Mutating an antibody Fv against a Planctomycetota cupin

The starting design is an antibody Fv whose heavy and light chains both rest against a cupin from Planctomycetota.

Starting design: VH: DVQLQESGPSLVKPSQTLSLTCSVTGDLVARGMWSWIRKFPGNRLEYMGYVYQKGEATYNPSLKSRISITRDTSKNQYYLDLNSVTTEDTATYYCANYDLEYWGQGTLVTVSA VL: DIVLTQSPATLSVTPGNSVSLSCRASQSVAFYLHWYQQKSHESPRLLIKFLDERASGIPSRFSGSGSGTDFTLSINSVETEDFGMYFCQQTATLTHTFGGGTKLEIK

Target sequence: MLSRTIYQDDQVKAVIFGFGQGQELSEHTASKPAMLFFVKGEASVGLGDDKKDAQAGSWVHMPAGLKHSIKAKTPVVMLLTLLK

Here is the predicted structure of the unmutated complex.
């Protein structure tokens, strides 16, 4: 699992993630809202107690304080936008 | 400016409950996510857990059966209770916000017979 | 739990020289890696958040870099007020964990 910051200012941090098949970002929370956009591949996304499938074109909003997780089913490219 | 300050006993006997208060100024406990951290002798830091907006708490699994983190939004305070302490719980205890940007001054708690 | 291994345990440096402190994670933490300074008798102070973002009020001589599992805190031209303990922390996975620290001391 690799990540690279592609944009940052006082309001927003944008990070591109690359997942190999079966890689995951385990249960995680943040103090600020965030959005995920799946550029390529398929993943399982945990949002609190729910699980959702995500694929290329999927967009996910994560409120502050919501526990979440991501597990790649295929190789995945995902954009994280973290609000400040 | 956000400020946090720990208060409570500096000496606790084994098997008793360690209870600490964090008083917050410059922000509302009701609106934030708030942590407890401890530092053992020898400079080892341990994240203990946090409480968030709806009063739910998440704990370090190693402490899960002994720890409680609660809050009182009317007093703008949040609390640590650690049950059944042993000498291994001797540490400096810090309260902090979730992002660990603002820390209390720390309070040394010694567990000794 | 994710284990963070910091090295060296102690680093001696003459003021004015530059240093690098290492933090290695047992598994990828992506960019969720933070750095703290703690001087004697003080609370920890956030230096760098999210890999490379300096916290408010932190001098530009501090910088963070790395990726995934291998991270570095760099201090250019160390000043006398910089001596103390340095800790890394990961927040990629609950429970959050800290490294064991590096003591920066005067040579």
């Amino acid at each position: 699992m690799l990540s690279r910051t592609i944009y940052q200012d006082d309001q927003v941090k944008a990070v591109i993630f690359g997942f190999g098949q079966g890689q995951e970002l385990s249960e995680h929370t943040a103090s600020k809202p965030a959005m995920l956009f799946f550029v390529k591949g398929e993943a399982s996304v945990g949002l609190g107690d729910d699980k959702k499938d995500a694929q290329a074109g999927s967009w996910v909003h994560m409120p502050a304080g919501l526990k979440h997780s991501i597990k790649a089913k295929t190789p995945v490219v995902m954009l994280l936008t973290l609000l400040k | 400016d956000v400020q946090l300050q720990e208060s409570g006993p500096s000496l606790v006997k084994p098997s008793q409950t360690l209870s600490l208060t964090c008083s917050v100024t410059g922000d509302l406990v009701a609106r934030g996510m708030w942590s407890w951290i401890r530092k053992f002798p020898g400079n080892r830091l341990e994240y203990m857990g946090y409480v968030y907006q709806k009063g739910e708490a998440t704990y370090n699994p190693s402490l899960k059966s002994r720890i409680s983190i609660t809050r009182d939004t009317s007093k703008n305070q949040y609390y640590l209770d650690l049950n059944s302490v042993t000498t291994e719980d001797t540490a400096t205890y810090y309260c902090a916000n979730y992002d660990l940007e603002y820390w209390g001054q720390g309070t040394l708690v010694t567990v000794s017979a | 739990d994710i284990v963070l291994t910091q090295s060296p345990a102690t680093l001696s440096v003459t003021p004015g020289n530059s240093v690098s402190l290492s933090c290695r994670a047992s598994q990828s933490v992506a960019f969720y890696l933070h750095w703290y300074q703690q001087k004697s008798h003080e609370s920890p102070r956030l230096l760098i958040k999210f890999l490379d973002e300096r916290a408010s009020g932190i001098p530009s001589r501090f910088s963070g870099s790395g990726s995934g599992t291998d991270f570095t805190l760099s201090i250019n031209s160390v000043e006398t007020e910089d001596f103390g303990m340095y800790f890394c922390q990961q927040t990629a996975t609950l429970t959050h964990t800290f490294g064991g620290g590096t003591k920066l001391e005067i040579k």

Numbering is sequential along each chain and follows no antibody scheme. Every structure and binding outcome here is a computer prediction, with nothing measured.

Light CDR-L1 covers the target's strands, with Ala30, Phe31 and Tyr32 gathered around target Phe17. In CDR-L2, light Asp52 and Glu53 form salt bridges to target Lys13, and Glu53 also reaches target Lys84. The CDR-L3 backbone hydrogen-bonds to a target loop at Glu27 and His28. The heavy chain meets target loop residues Thr29, Ser31, Gly65 and Lys67.

1. Problem: Would glutamate in place of light Leu51 help or hurt the predicted interaction? Solution: Help. Neither side chain at this CDR-L2 position keeps contact with the target. Elsewhere, heavy Tyr52 gains a hydrogen bond to the backbone of target Ala64, and light Leu94 meets target Lys67. The benefit may be indirect, or the added negative charge may suit the lysines facing CDR-L2. This becomes the working design.

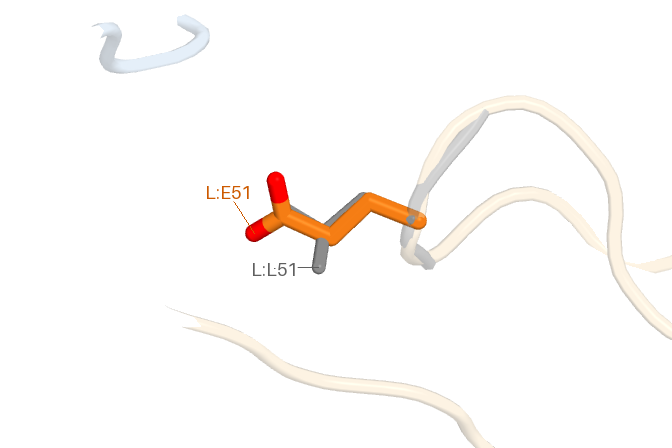
Glutamate (orange) in place of light Leu51 (gray), with no target residue, otherwise blue, near enough to draw. Dashes in these pictures mark polar contacts in a single prediction; the text goes by what most predictions agree on, which may be fewer bonds.

2. Problem: Which label fits the predicted effect of serine in place of light Thr91: beneficial, detrimental or neutral? Solution: Beneficial. This CDR-L3 residue only grazes target His28, with or without its methyl group, and light Leu94 stops resting against target Glu27. The contacts do not explain the gain. The mutation is kept.

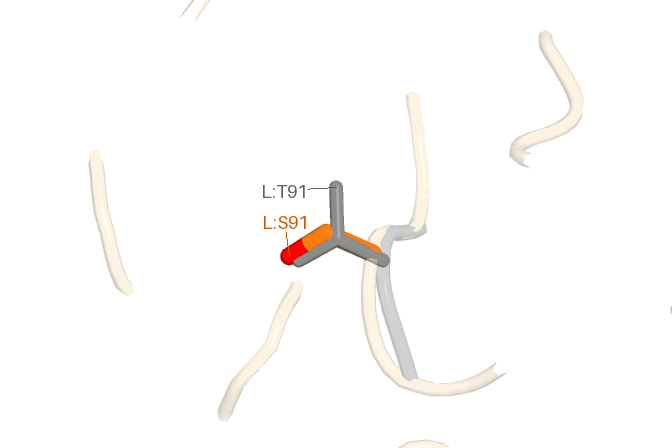
Serine in place of light Thr91, with no target residue near enough to draw.

3. Problem: What is your verdict on leucine in place of light Phe50: a help, a hindrance or neither? Solution: A predicted hindrance. Phenylalanine in CDR-L2 brushes target Lys13 and Leu82. Leucine settles against Lys13 and hydrogen-bonds to it through the backbone, but no longer reaches Leu82. The broader ring may cover this nonpolar spot better, and Phe50 stays.

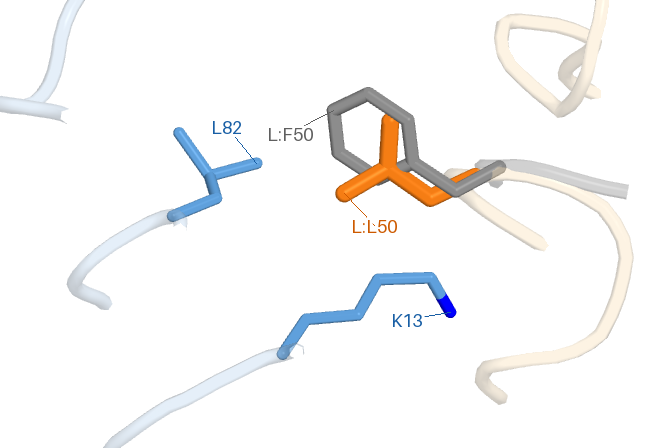
Leucine in place of light Phe50, beside target Lys13 and Leu82.

4. Problem: True or false: with leucine in place of light Ala92, predicted binding falls below that of the working design? Solution: True. The backbone hydrogen bond from this CDR-L3 position to target His28 survives, and leucine adds contact with target Leu25. Pairing two leucines is usually attractive, so perhaps the extra bulk is awkward here. Ala92 stays.

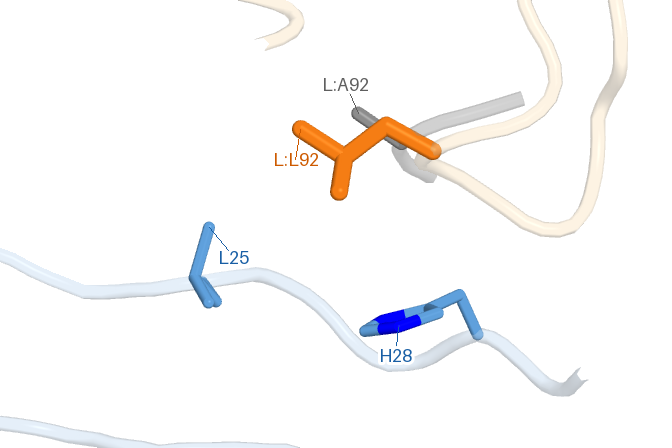
Leucine in place of light Ala92, beside target Leu25 and His28.

5. Problem: Does serine in place of light Thr93 reduce the computed affinity? Solution: No, computed affinity seems to increase. Both residues skim target Ser26, Glu27 and His28, while neighboring light Leu94 regains its contact with Glu27. Removing threonine's branch may let CDR-L3 settle more comfortably. Ser93 joins the working design.

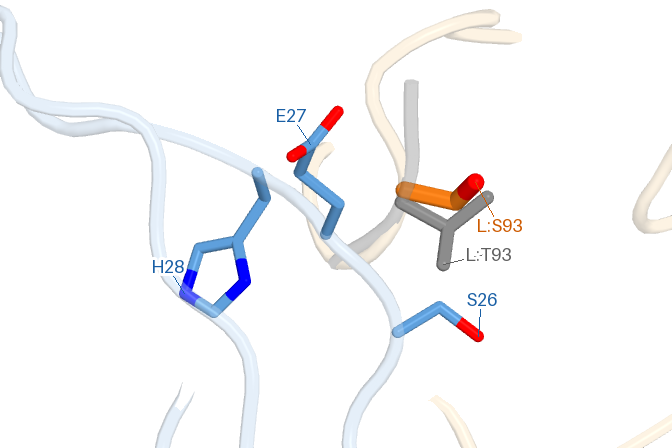
Serine in place of light Thr93, beside target Ser26, Glu27 and His28.

6. Problem: Is the variant with tryptophan in place of heavy Tyr98 predicted to bind more strongly? Solution: No, it is predicted to bind more weakly. Tyrosine in CDR-H3 leans on target Thr29, and tryptophan extends to target Ser31 as well. Light Leu94 also reaches Thr29, but light Tyr32 loses target Phe17. The larger ring may shift the fit at the expense of that aromatic pairing. Tyr98 stays.

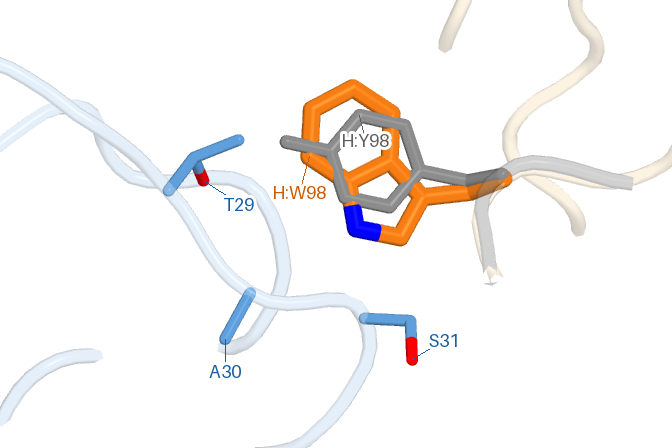
Tryptophan in place of heavy Tyr98, beside target Thr29, Ala30 and Ser31.

7. Problem: Would leucine in place of light His96 help or hurt modelled binding? Solution: Help. Neither residue has a lasting target contact from this end of CDR-L3. Light Tyr32 loses contact with target His28, and light Leu94 no longer rests against target Glu27, which leaves the improvement unexplained. Leu96 is carried forward.

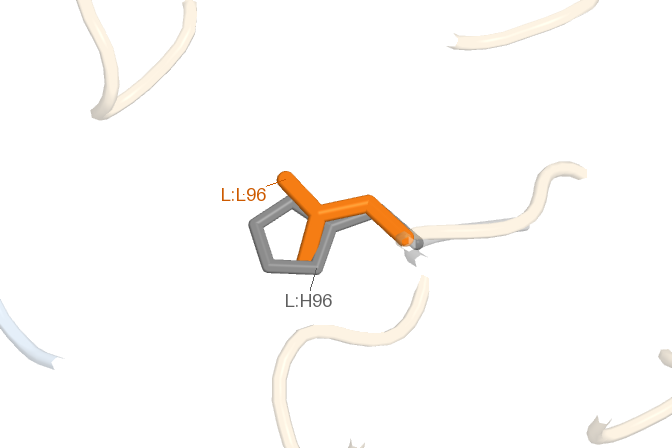
Leucine in place of light His96, with no target residue near enough to draw.

8. Problem: Is glutamate in place of light Ser91 beneficial, detrimental or neutral? Solution: Strongly detrimental, in the prediction. Serine grazes target His28, and glutamate adds only faint contact with target Thr29 and Ala30. Heavy Tyr50 now meets Thr29 and light Leu94 meets target Glu27. However, light Ser28 loses its hydrogen bond to the backbone of target Met1, and light Phe31 loses target Leu80. A longer, charged side chain without a partner plausibly disturbs the fit. Ser91 stays.

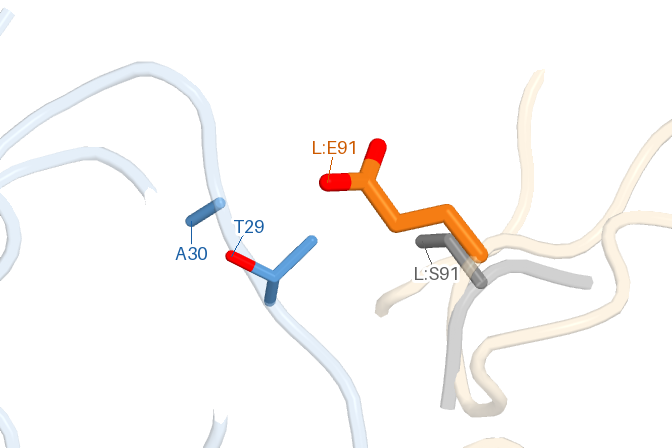
Glutamate in place of light Ser91, beside target Thr29 and Ala30.

9. Problem: What is your verdict on threonine in place of light Ser91: a help, a hindrance or neither for predicted binding? Solution: Neither, really. Both make glancing contact with target His28. This reverses step 2 at no clear cost, so serine's earlier advantage may depend on the surrounding sequence, which has since changed. The working design keeps Ser91.

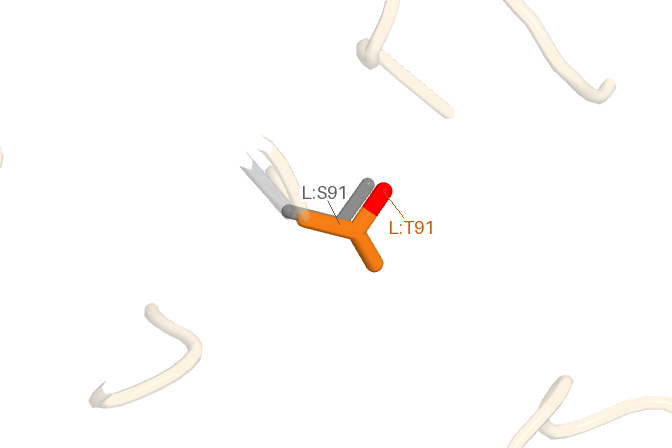
Threonine in place of light Ser91, with no target residue near enough to draw.

10. Problem: True or false: with phenylalanine in place of heavy Tyr50, the Fv is expected to bind less well than the working design? Solution: False; it is expected to bind about as well. Tyrosine in CDR-H2 brushes target Thr29 and Lys67, whereas phenylalanine sits more firmly against Thr29. Heavy Tyr52 loses its hold on target Ala64 and Gly65, so gain and loss may cancel. Tyr50 stays.

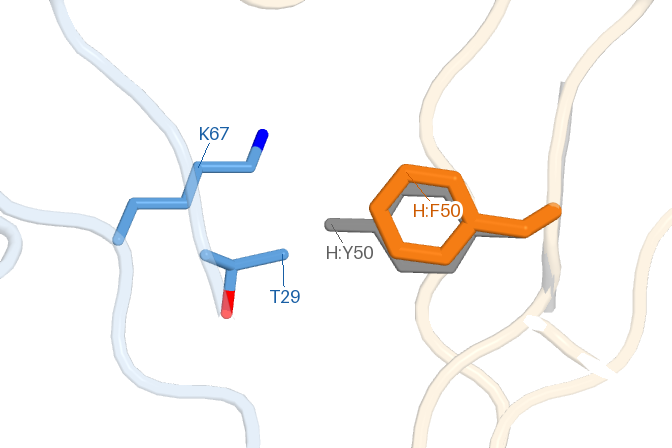
Phenylalanine in place of heavy Tyr50, beside target Thr29 and Lys67.

11. Problem: Does serine in place of light Ala30 reduce the predicted affinity? Solution: Yes, it seems to. Serine keeps alanine's contact with target Phe17 and adds a hydrogen bond to target Ser3. But light Ser28 loses its bond to target Met1, and light Tyr32 parts from target Leu25. A hydroxyl may be a poor match beside this nonpolar patch. Ala30 stays.

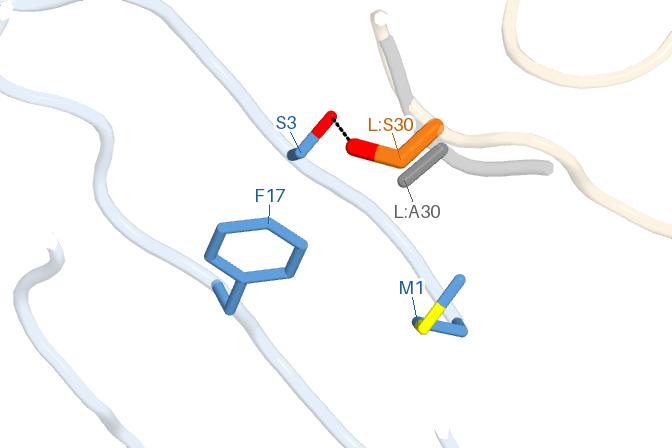
Serine in place of light Ala30, beside target Met1, Ser3 and Phe17.

12. Problem: Is the variant with tyrosine in place of heavy Met33 predicted to bind more strongly? Solution: No, its predicted binding is far weaker. Methionine in CDR-H1 lies against target Ser31 and Gly65. Tyrosine trades Ser31 for target Thr29 and hydrogen-bonds to the Gly65 backbone, while light Phe50 gains a backbone bond to target Lys13. Heavy Tyr52 loses target Ala64 and Gly65, but step 10 tolerates that loss. More likely, a rigid ring fits badly where flexible methionine fits well. Met33 stays.

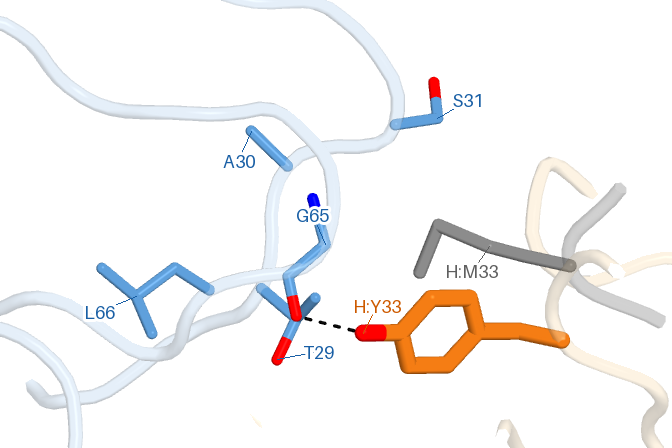
Tyrosine in place of heavy Met33, with target residues including Thr29, Ser31 and Gly65.

13. Problem: Would leucine in place of heavy Tyr52 help or hurt the computed interaction? Solution: Neither, really. This CDR-H2 position keeps target Gly65 but gives up its contact and hydrogen bond with target Ala64, while heavy Tyr50 settles against target Thr29. The Ala64 bond therefore appears dispensable. The working design keeps Tyr52.

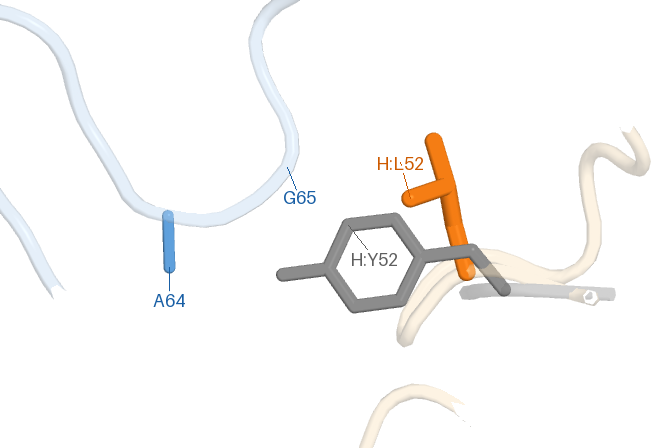
Leucine in place of heavy Tyr52, beside target Ala64 and Gly65.

14. Problem: Which label suits tyrosine in place of light Ala92: beneficial, detrimental or neutral? Solution: Detrimental, by a large predicted margin. Tyrosine retains the backbone bond to target His28, touches target Met1, Leu25 and Ser26, and hydrogen-bonds to the target backbone at Glu24 and Ser26. Yet light Ser28 loses its bond to Met1, and light Tyr32 loses Leu25. The ring seems to win its contacts by displacing CDR-L1. Ala92 stays.

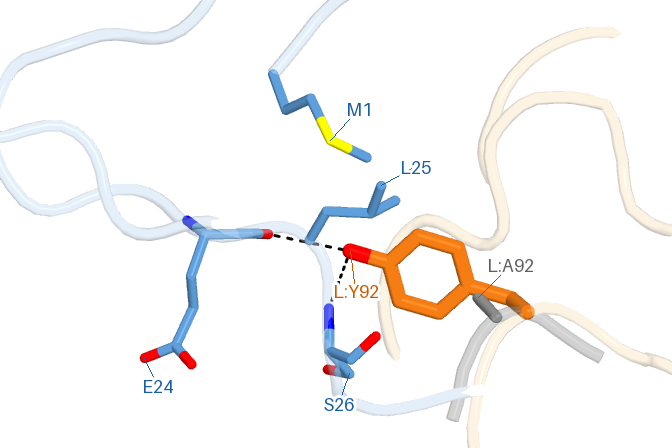
Tyrosine in place of light Ala92, beside target Met1, Glu24, Leu25 and Ser26.

15. Problem: And your verdict on arginine in place of light Ala92: a help, a hindrance or neither? Solution: A major hindrance to predicted binding. Arginine keeps the backbone bond to target His28 and reaches target Leu25. Light Tyr32 and Ser91 engage His28, and light Ser93 hydrogen-bonds to target Ser26. Again, light Ser28 loses target Met1 and light Tyr32 loses Leu25. Since aliphatic, aromatic and charged replacements all fare worse, size is the likely problem. Ala92 stays.

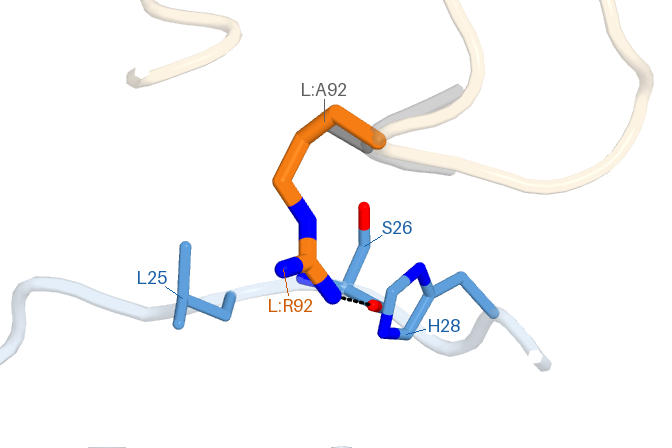
Arginine in place of light Ala92, beside target Leu25, Ser26 and His28.

The best design overall is the working design from step 7, carrying light Glu51, Ser91, Ser93 and Leu96. It is predicted to bind far better than the start.

Final design: VH: DVQLQESGPSLVKPSQTLSLTCSVTGDLVARGMWSWIRKFPGNRLEYMGYVYQKGEATYNPSLKSRISITRDTSKNQYYLDLNSVTTEDTATYYCANYDLEYWGQGTLVTVSA VL: DIVLTQSPATLSVTPGNSVSLSCRASQSVAFYLHWYQQKSHESPRLLIKFEDERASGIPSRFSGSGSGTDFTLSINSVETEDFGMYFCQQSASLTLTFGGGTKLEIK

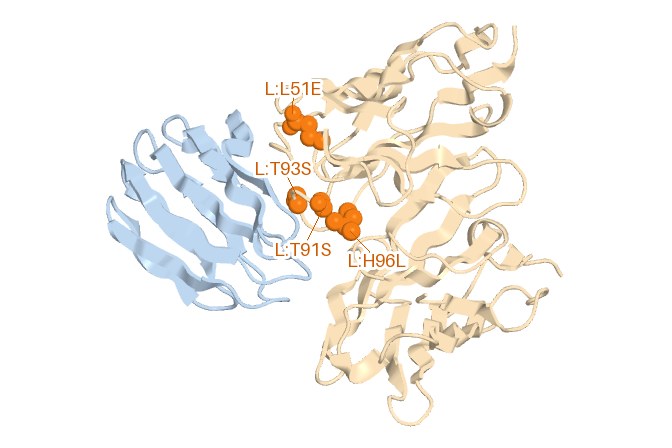
The final complex, with the target pale blue, the binder pale orange and the side chains that differ from the start as orange spheres.

What, then, does this target want? In the modelled interface, light Phe31 and Tyr32 cover the nonpolar surface around target Phe17, light Glu53 pairs with target Lys13 and Lys84, and the backbones of light Ala92 and Leu94 hold target His28 and Glu27. Heavy Thr58 and Asp99 hydrogen-bond to target Lys67 and Ser31.

Among the residues tried, the predictions favor small alanines at light 30 and 92, an aromatic ring at light 50, flexible methionine at heavy 33 and tyrosine over tryptophan at heavy 98. Heavy 50 and 52 each tolerate a nonpolar replacement. The gains come from positions with little or no target contact: glutamate at light 51, leucine at light 96, and serine at light 93 and, less certainly, 91. The predictions favor avoiding glutamate at light 91, extra bulk at light 92 or heavy 33, and new contacts that come at the expense of CDR-L1's hold.